# Binding a mixed polar and hydrophobic face of S-adenosylmethionine decarboxylase

A surface that mixes hydrophobic and charged side chains poses a chemical problem: covering the former is favorable, but burying the latter strips away water whose bonds must be replaced. A 93-residue helical minibinder faced such a surface on the strands of S-adenosylmethionine decarboxylase from Nocardiopsaceae.

Target sequence: MICLAVDLLDCTHPDPAPDQLGHAMHTTAHLLGVHVLHDAPVQFPTHGTTRMMVLAESHLVVSTWPEYHLAQIDLVTCRANTPPEEALTPLTHLFGATETRHHHIRRAEPRAKALREGSHGRLGTAAVKRGRQR

Starting binder: SRALRRKVDRIADRAERMVENGDDDEDEKERIVDEAEDALDEFRRRADGSILSALIAVGLQAQITTIRVAFQNGLENLLPAMLQFRRLIAVNS

Modelled complex:
């Protein structure tokens, strides 16, 4: 499973039309080789939009912050027929990002799962966070 | 719903204070993420089964991920992600 958080910085087009955003997100899904199950924008009264796209066992979420010339992308996918950074190119081009930062996220154990392991899991989780990353 | 919004408002206030003070308390960062995950679990339990509420839950999970990235890699964009989390909770509350 691939988990990628992307910041699109200093965007020249930070407030694309809903149809343009939707098209770029569907193109990204197509490049990844994932099927789109649901797609919904949420418009806020005073600031940008968040568009949530549910993919088969995956998601793509884009949040716009036009006043900050910023967009934030969250991609979780089990499939990447095109490398994820390349598959996101329709979005980086749409927003006109002058800087893009990619953060590949390691999947940590779910908190509920760590708690099921009892006191050893709790102590190990704290030690793991500080020790295992070395 | 009102209780859930107040919970999320308190989480957001704590995150804002961390940014303002340059706070590097790893235990507080972990508590904030855990409480945000608890808020998402509560949202899912109260959800009406609609497609919109399912999509809001996906959006909330995405903001928790962005908050974790911000805590791990510096605090840039932490507050936008927290604001988005709070606003998504309010849409369905």
């Amino acid at each position: 499973m691939i988990c990628l958080a992307v910041d699109l910085l200093d965007c020249t087009h930070p407030d694309p039309a809903p149809d343009q955003l939707g098209h770029a997100m569907h193109t990204t899904a197509h490049l990844l080789g994932v099927h789109v199950l649901h797609d919904a924008p949420v418009q806020f009264p005073t600031h940008g939009t968040t568009r949530m796209m549910v993919l088969a066992e995956s998601h793509l979420v884009v949040s716009t912050w036009p006043e900050y010339h910023l967009a934030q992308i969250d991609l979780v996918t089990c499939r990447a027929n095109t490398p994820p950074e390349e598959a996101l190119t329709p979005l980086t081009h749409l927003f006109g990002a002058t800087e893009t930062r990619h953060h590949h996220i390691r999947r940590a154990e779910p908190r509920a799962k760590a708690l099921r392991e009892g006191s050893h899991g709790r102590l190990g989780t704290a030690a793991v966070k500080r020790g295992r990353q070395r | 719903s009102r209780a859930l919004r107040r919970k999320v408002d308190r989480i957001a206030d704590r995150a804002e204070r961390m940014v303002e003070n340059g706070d590097d308390d790893e235990d507080e960062k972990e508590r904030i993420v855990d409480e945000a995950e608890d808020a998402l679990d509560e949202f899912r339990r109260r959800a009406d089964g609609s497609i919109l509420s399912a999509l809001i839950a996906v959006g909330l999970q995405a903001q928790i991920t962005t908050i974790r990235v911000a805590f791990q890699n510096g605090l840039e964009n932490l507050l936008p992600a927290m604001l988005q989390f709070r606003r998504l909770i309010a849409v369905n509350s």

All structures and binding outcomes here were computed, not measured. Each variant was compared with its parent sequence, the best design up to that point. Substitutions were always in the binder, and target residues are identified as such.

## 1. I51N and I56L

When I51N and I56L were introduced, predicted binding held steady. In helix 3, I51 had rested against target H38, which asparagine only grazed, while either side chain at 56 just brushed target V42 and M52. The H38 contact at 51 therefore seemed dispensable. Neither substitution was kept.

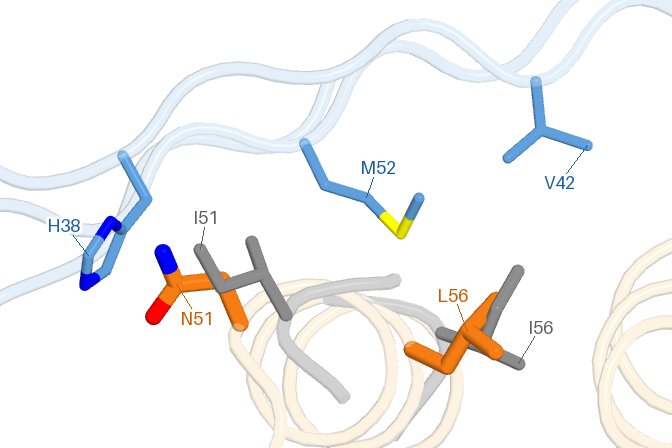
I51N and I56L beside target H38, V42 and M52, with old side chains gray, new ones orange and target residues blue. The close-ups each come from a single predicted structure, whose polar contacts are dashed; the text follows the consensus of the predictions, so the two can differ.

## 2. P80S

P80S amounted to a large downgrade in predicted binding and was dropped. The proline in helix 4 had lain against target W65 and L70, whereas the serine variant could not be placed reliably. A small polar side chain probably suited this hydrophobic patch poorly.

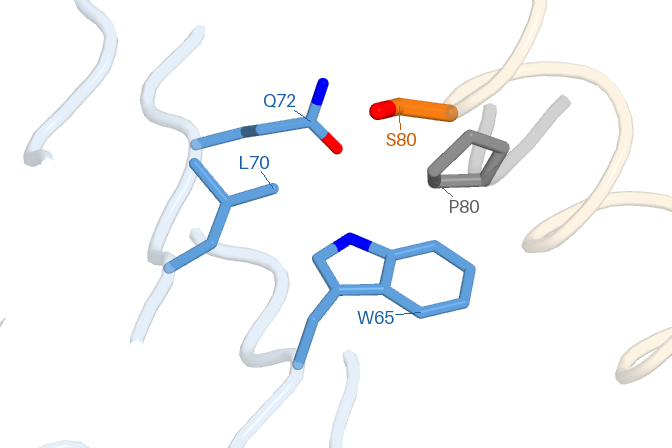
P80S with target W65, L70 and Q72.

## 3. T66R and R68E

Versus the parent sequence, the T66R/R68E variant was predicted to be the stronger binder, and both substitutions were carried forward. In helix 3, T66 had scarcely reached target Q72. Arginine lay along target Q72 and D74, formed salt bridges with target D7 and D74, and hydrogen-bonded to the target backbone at V6 and I73.

Position 68 went from no stable contact to grazing target I105, and the shifted binder lost the bond from Q63 to target S63. Arginine's reach into an acidic site plausibly drove the gain, although this variant did not separate the substitutions.

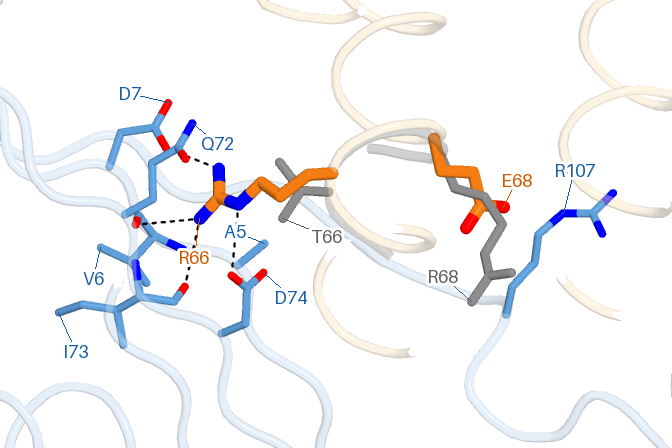
T66R and R68E with target V6, D7, Q72, I73 and D74.

## 4. I51L, E68W, Q84F and R87S

Taken together, I51L, E68W, Q84F and R87S gave far weaker predicted binding, and were discarded. No dependable bound arrangement emerged. Q84 had hydrogen-bonded to target T50 and, like R87, touched target F44. Phenylalanine could not supply that bond and serine had little reach, but no single substitution could be blamed.

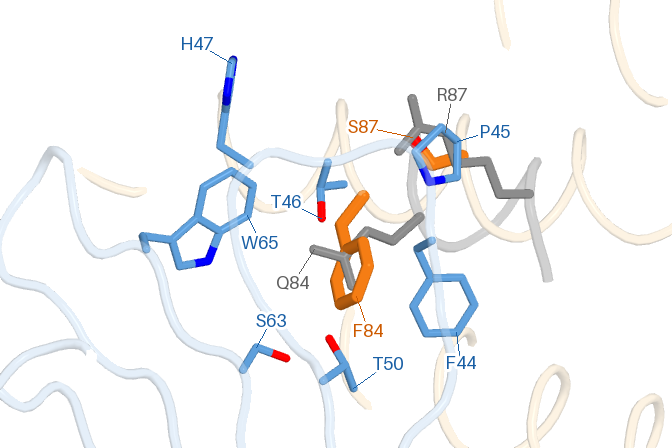
Q84F and R87S with target F44, T50 and W65.

## 5. Q61D

The computed binding outlook for Q61D was positive, and it joined the parent sequence. Glutamine in helix 3 had simply leaned on target H59. Aspartate kept that contact, added a hydrogen bond to it, and engaged target R107 through a salt bridge and a backbone hydrogen bond. I64 and T65 also reached that arginine as the binder shifted. Charge pairing probably helped.

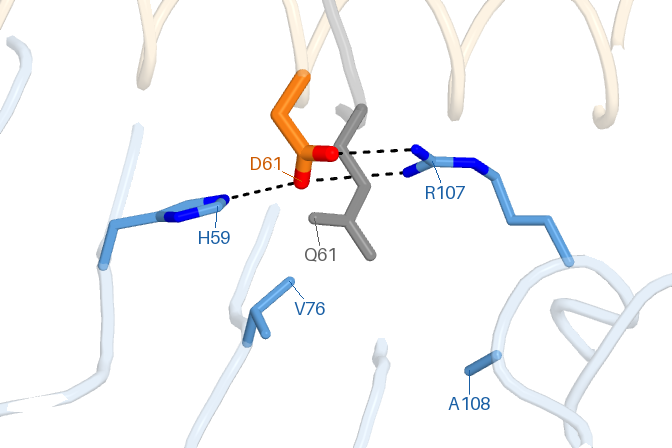
Q61D with target H59 and R107.

## 6. E30Y, E37W, E68T and Q84M

In the prediction, the variant carrying E30Y, E37W, E68T and Q84M seemed to bind far less strongly, and was set aside. In helix 2, Y30 met target L115 and R116, while W37 traded a salt bridge with target R107 for contact with target R111 and R122. M84 added contact with target W65. Position 68 lost its bonds to the target backbone at R106 and R107, suggesting that new packing did not repay the lost polar network.

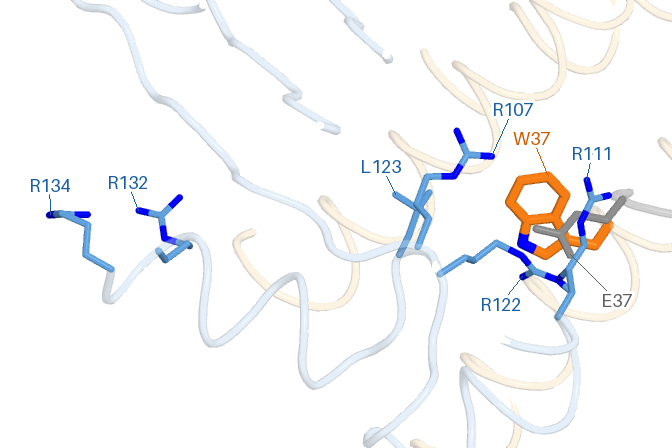
E37W with target R107, R111 and R122.

## 7. E37I, V58M, G59F and N73G

When E37I, V58M, G59F and N73G were introduced, modelled binding declined sharply, so the parent sequence stayed. I37 could not form the salt bridge to target R107, M58 still touched target H59, and G73 lost a faint contact with target H103. F59 reached target T50, M52 and V61, where glycine had only grazed the methionine. Its bulk may have displaced the helix, though this was not isolated.

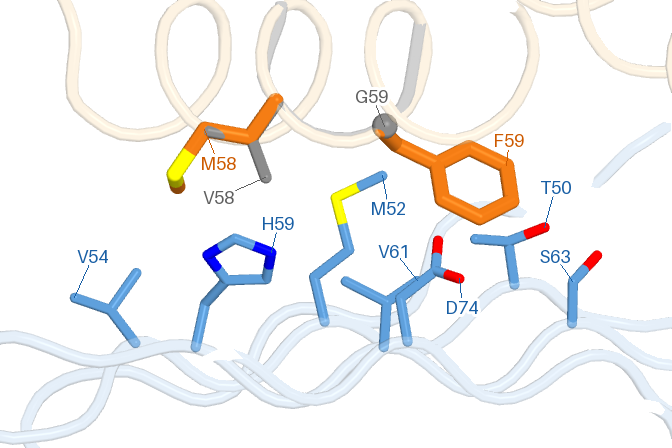
V58M and G59F with target T50, M52, H59 and V61, the old binder overlaid on the new pose.

## 8. E37W, A62K, E68W and N73R

E37W, A62K, E68W and N73R were a severe downgrade to predicted binding, and none was kept. The binder sat differently, with positions 37 and 68 no longer holding target R107 and R73 lacking a stable partner. A62 had fitted against target V61 and D74; lysine met target C3, D74 and I105 without forming a salt bridge, and may have been too long.

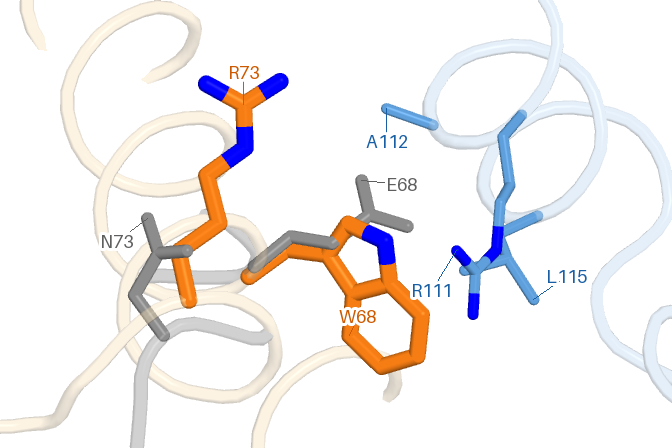
E68W and N73R with target R111, A112 and L115, the old binder overlaid on the new pose.

## 9. E37W and I64D

Versus the parent sequence, the E37W/I64D variant was predicted to be much the weaker binder and was rejected. Both original residues had contacted target R107. Tryptophan moved to target A126, while D64 hardly reached the arginine despite its complementary charge. Loosening the hold on this target segment probably contributed.

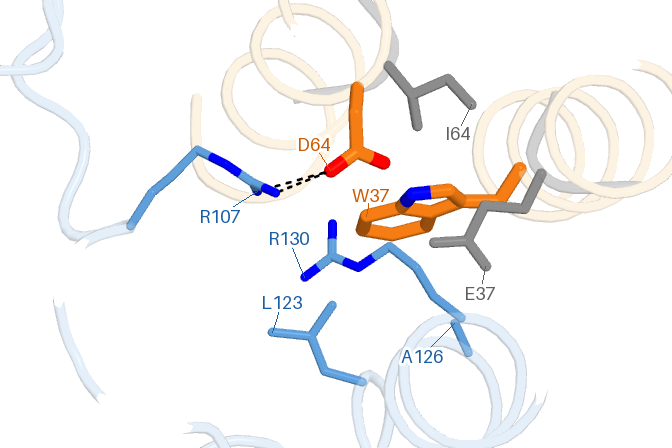
E37W and I64D with target R107 and A126, the old binder overlaid on the new pose.

## 10. E37D

Taken alone, E37D was expected to leave binding about as tight as before, and was not adopted. The shorter acid gave up packing against target R107 but preserved the salt bridge, suggesting that glutamate's extra length mattered little.

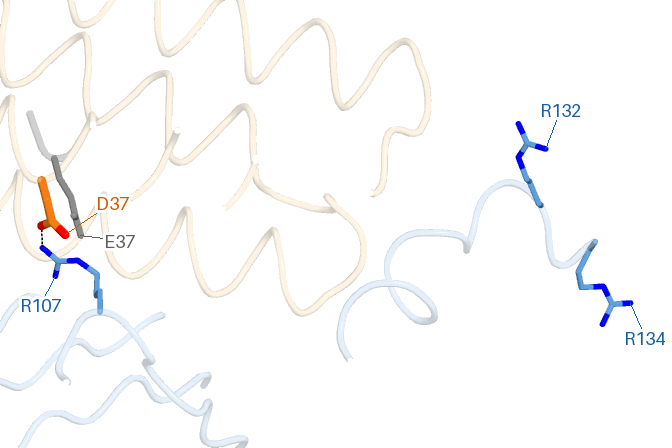
E37D with target R107, R132 and R134.

## 11. V33I

The predicted binding outlook for V33I was neutral. Neither side chain at this helix 2 position made lasting contact with the target, and valine stayed.

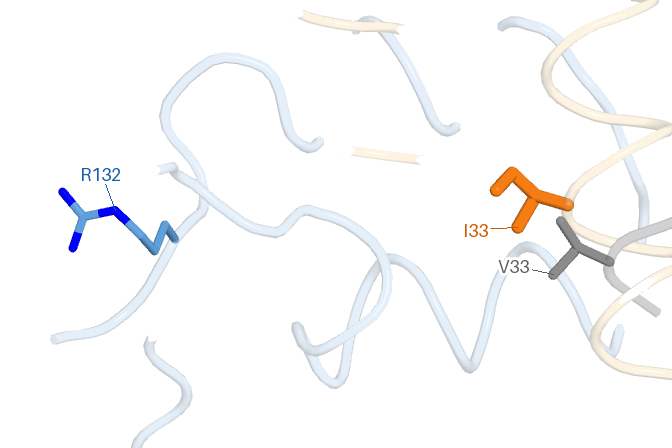
V33I with target R132.

## 12. E30N, E37Y, P80A and R87Q

As modelled, the variant with E30N, E37Y, P80A and R87Q seemed to bind much less strongly, and was dropped. N30 had no stable partner, and Y37 replaced the salt bridge to target R107 with a hydrogen bond. In helix 4, A80 barely reached target W65, and Q87 kept target P45 but lost target F44. Thinner coverage of these aromatic rings was one plausible cost.

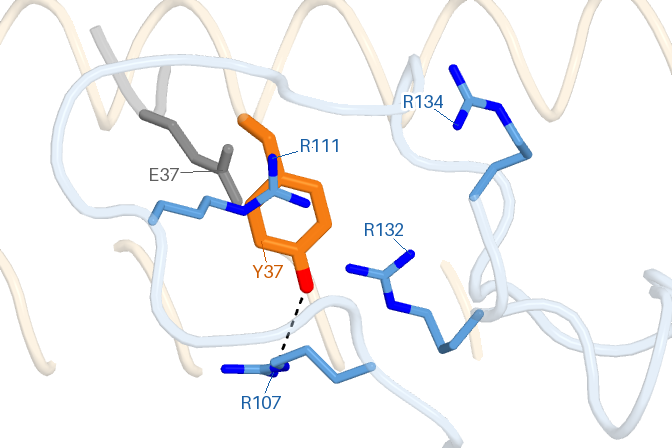
E37Y with target R107 and R111.

## 13. R66Q

When R66Q was introduced, predicted binding fell steeply, so arginine was retained. Glutamine still touched target Q72 and bonded to the backbone of target I73, but lost the bond to target V6 and the salt bridges to target D7 and D74. New hydrogen bonds from Q63 and T65 evidently did not compensate. This single substitution showed the importance of R66, probably through both charge and reach.

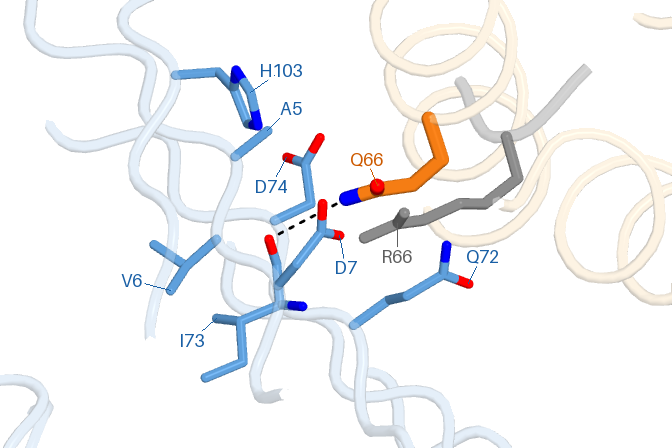
R66Q with target V6, D7, Q72, I73 and D74.

## 14. Q84N

Q84N was an upgrade to predicted binding and was carried forward. In this parent sequence, glutamine had merely rested on target F44. Asparagine, a methylene shorter, hydrogen-bonded to target T50 and S63 and lay against target W65, apparently placing its amide better between the hydroxyls.

The binder shifted, gaining a salt bridge from E76 to target R101 while giving up several contacts with target R107. Those contacts could therefore be traded for others.

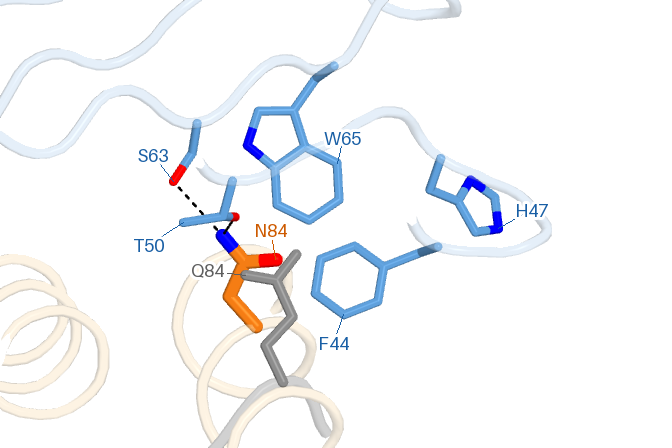
Q84N with target F44, T50, S63 and W65.

## 15. G59A, V69N, P80L and L83E

Versus the parent sequence, the variant with G59A, V69N, P80L and L83E was computed to be the stronger binder, and it became the new parent. L80 extended proline's contact with target W65 to target Y68 and L70, and A59 settled against target M52, which glycine had only skimmed. Position 69 moved from target H103 to target I105, while E83 still touched target W65.

Fuller hydrophobic coverage plausibly outweighed the loss of the salt bridge from D61 to target R107, but no substitution could be credited alone.

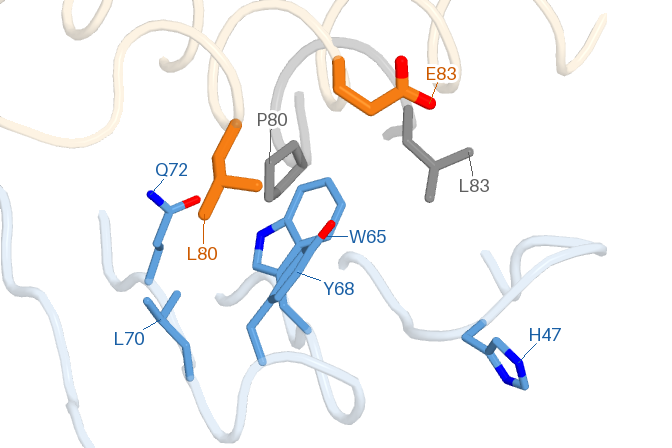
P80L and L83E with target W65, Y68 and L70.

## 16. V8T and E20A

Taken as a pair, V8T and E20A left expected binding about the same, and were not kept. Both helix 1 positions lacked stable target contacts before and after, so local interactions did not explain the accompanying shift of the binder.

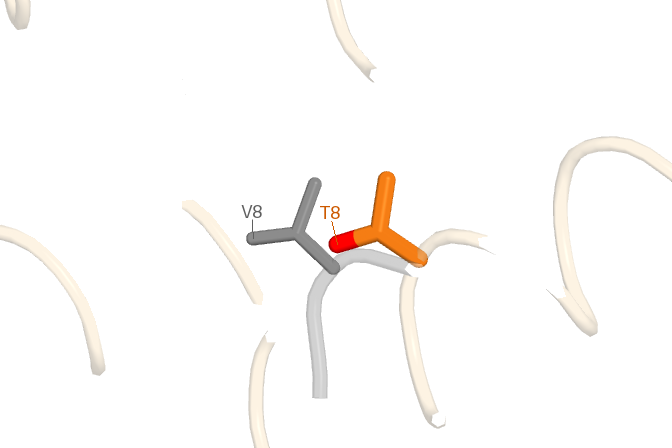
V8T, with no target residue near enough to draw.

## 17. E37A and R44Y

The modelled binding outlook for E37A with R44Y was neutral, and the parent sequence stood. Position 37 exchanged a salt bridge, by then with target R132, for contact with target R111 and A112. Y44 reached target A114, where arginine had had no partner. E30 and D34 formed salt bridges with target R111, perhaps compensating for the missing acid.

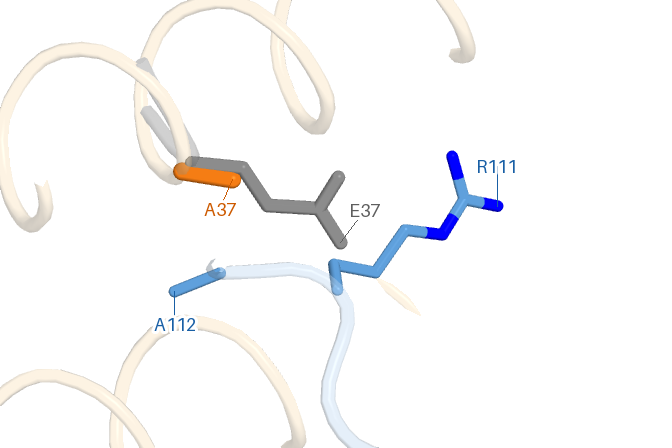
E37A with target R111 and A112, the old binder overlaid on the new pose.

## 18. E30N and I64Q

By prediction, the E30N/I64Q variant seemed to bind far less strongly, and was discarded. E30 and I64 had only brushed target R122 and R132, respectively, and losing such faint contacts did not explain the decline. The effect may have been indirect, since the shifted binder also lost contacts from I56, L75 and E76 to target V42, H103 and R101.

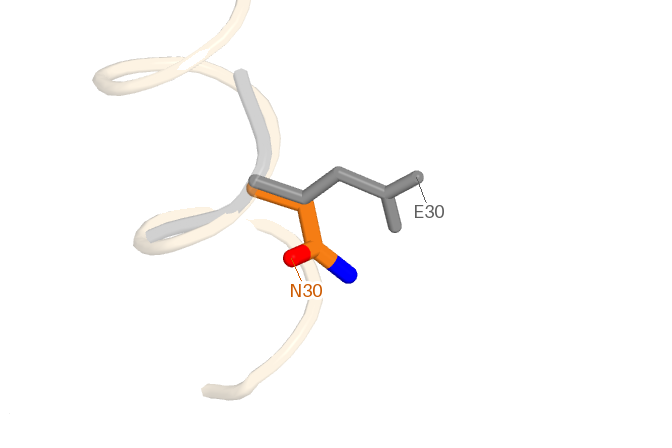
E30N, with the old binder overlaid on the new pose and no target residue near enough to draw.

## What this target wanted from a binder

Variant 15 was the best overall, with predicted binding far better than the start and a confidently modelled interface. It carried G59A, Q61D, T66R, R68E, V69N, P80L, L83E and Q84N.

Final binder: SRALRRKVDRIADRAERMVENGDDDEDEKERIVDEAEDALDEFRRRADGSILSALIAVALDAQITRIENAFQNGLENLLLAMENFRRLIAVNS

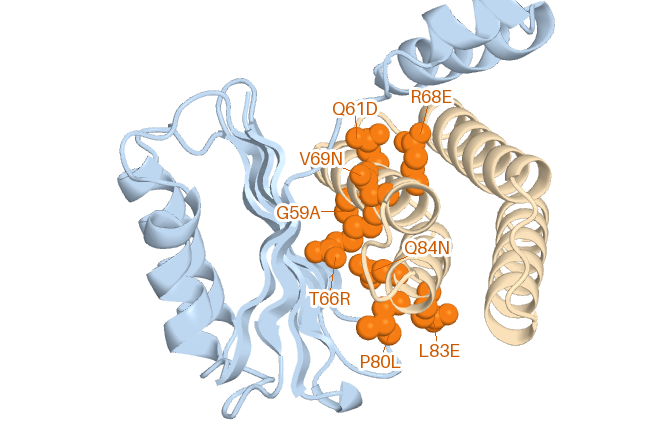
The final complex, with the target pale blue, the binder pale orange and side chains that differ from the start as orange spheres.

The predictions most clearly favored two polar anchors: arginine at 66, reaching target D7, D74 and nearby backbone, and a short amide at 84, pairing with target T50 and S63. Aspartate at 61 also helped when introduced, although its bonds to target R107 did not persist.

Around these anchors, the favored design used nonpolar side chains. L80 covered target W65, Y68 and L70, and small alanines at 59 and 62 lay against the strands. L55 on target M52 and V54, and L88 on target F44, also belonged to the interface but were never varied.

The predictions argued against glutamine at 66 and serine at 80. More tentatively, because these came in combinations, they disfavored bulky residues at 37, 59 and 62, polar replacements for I64, and shortening R87.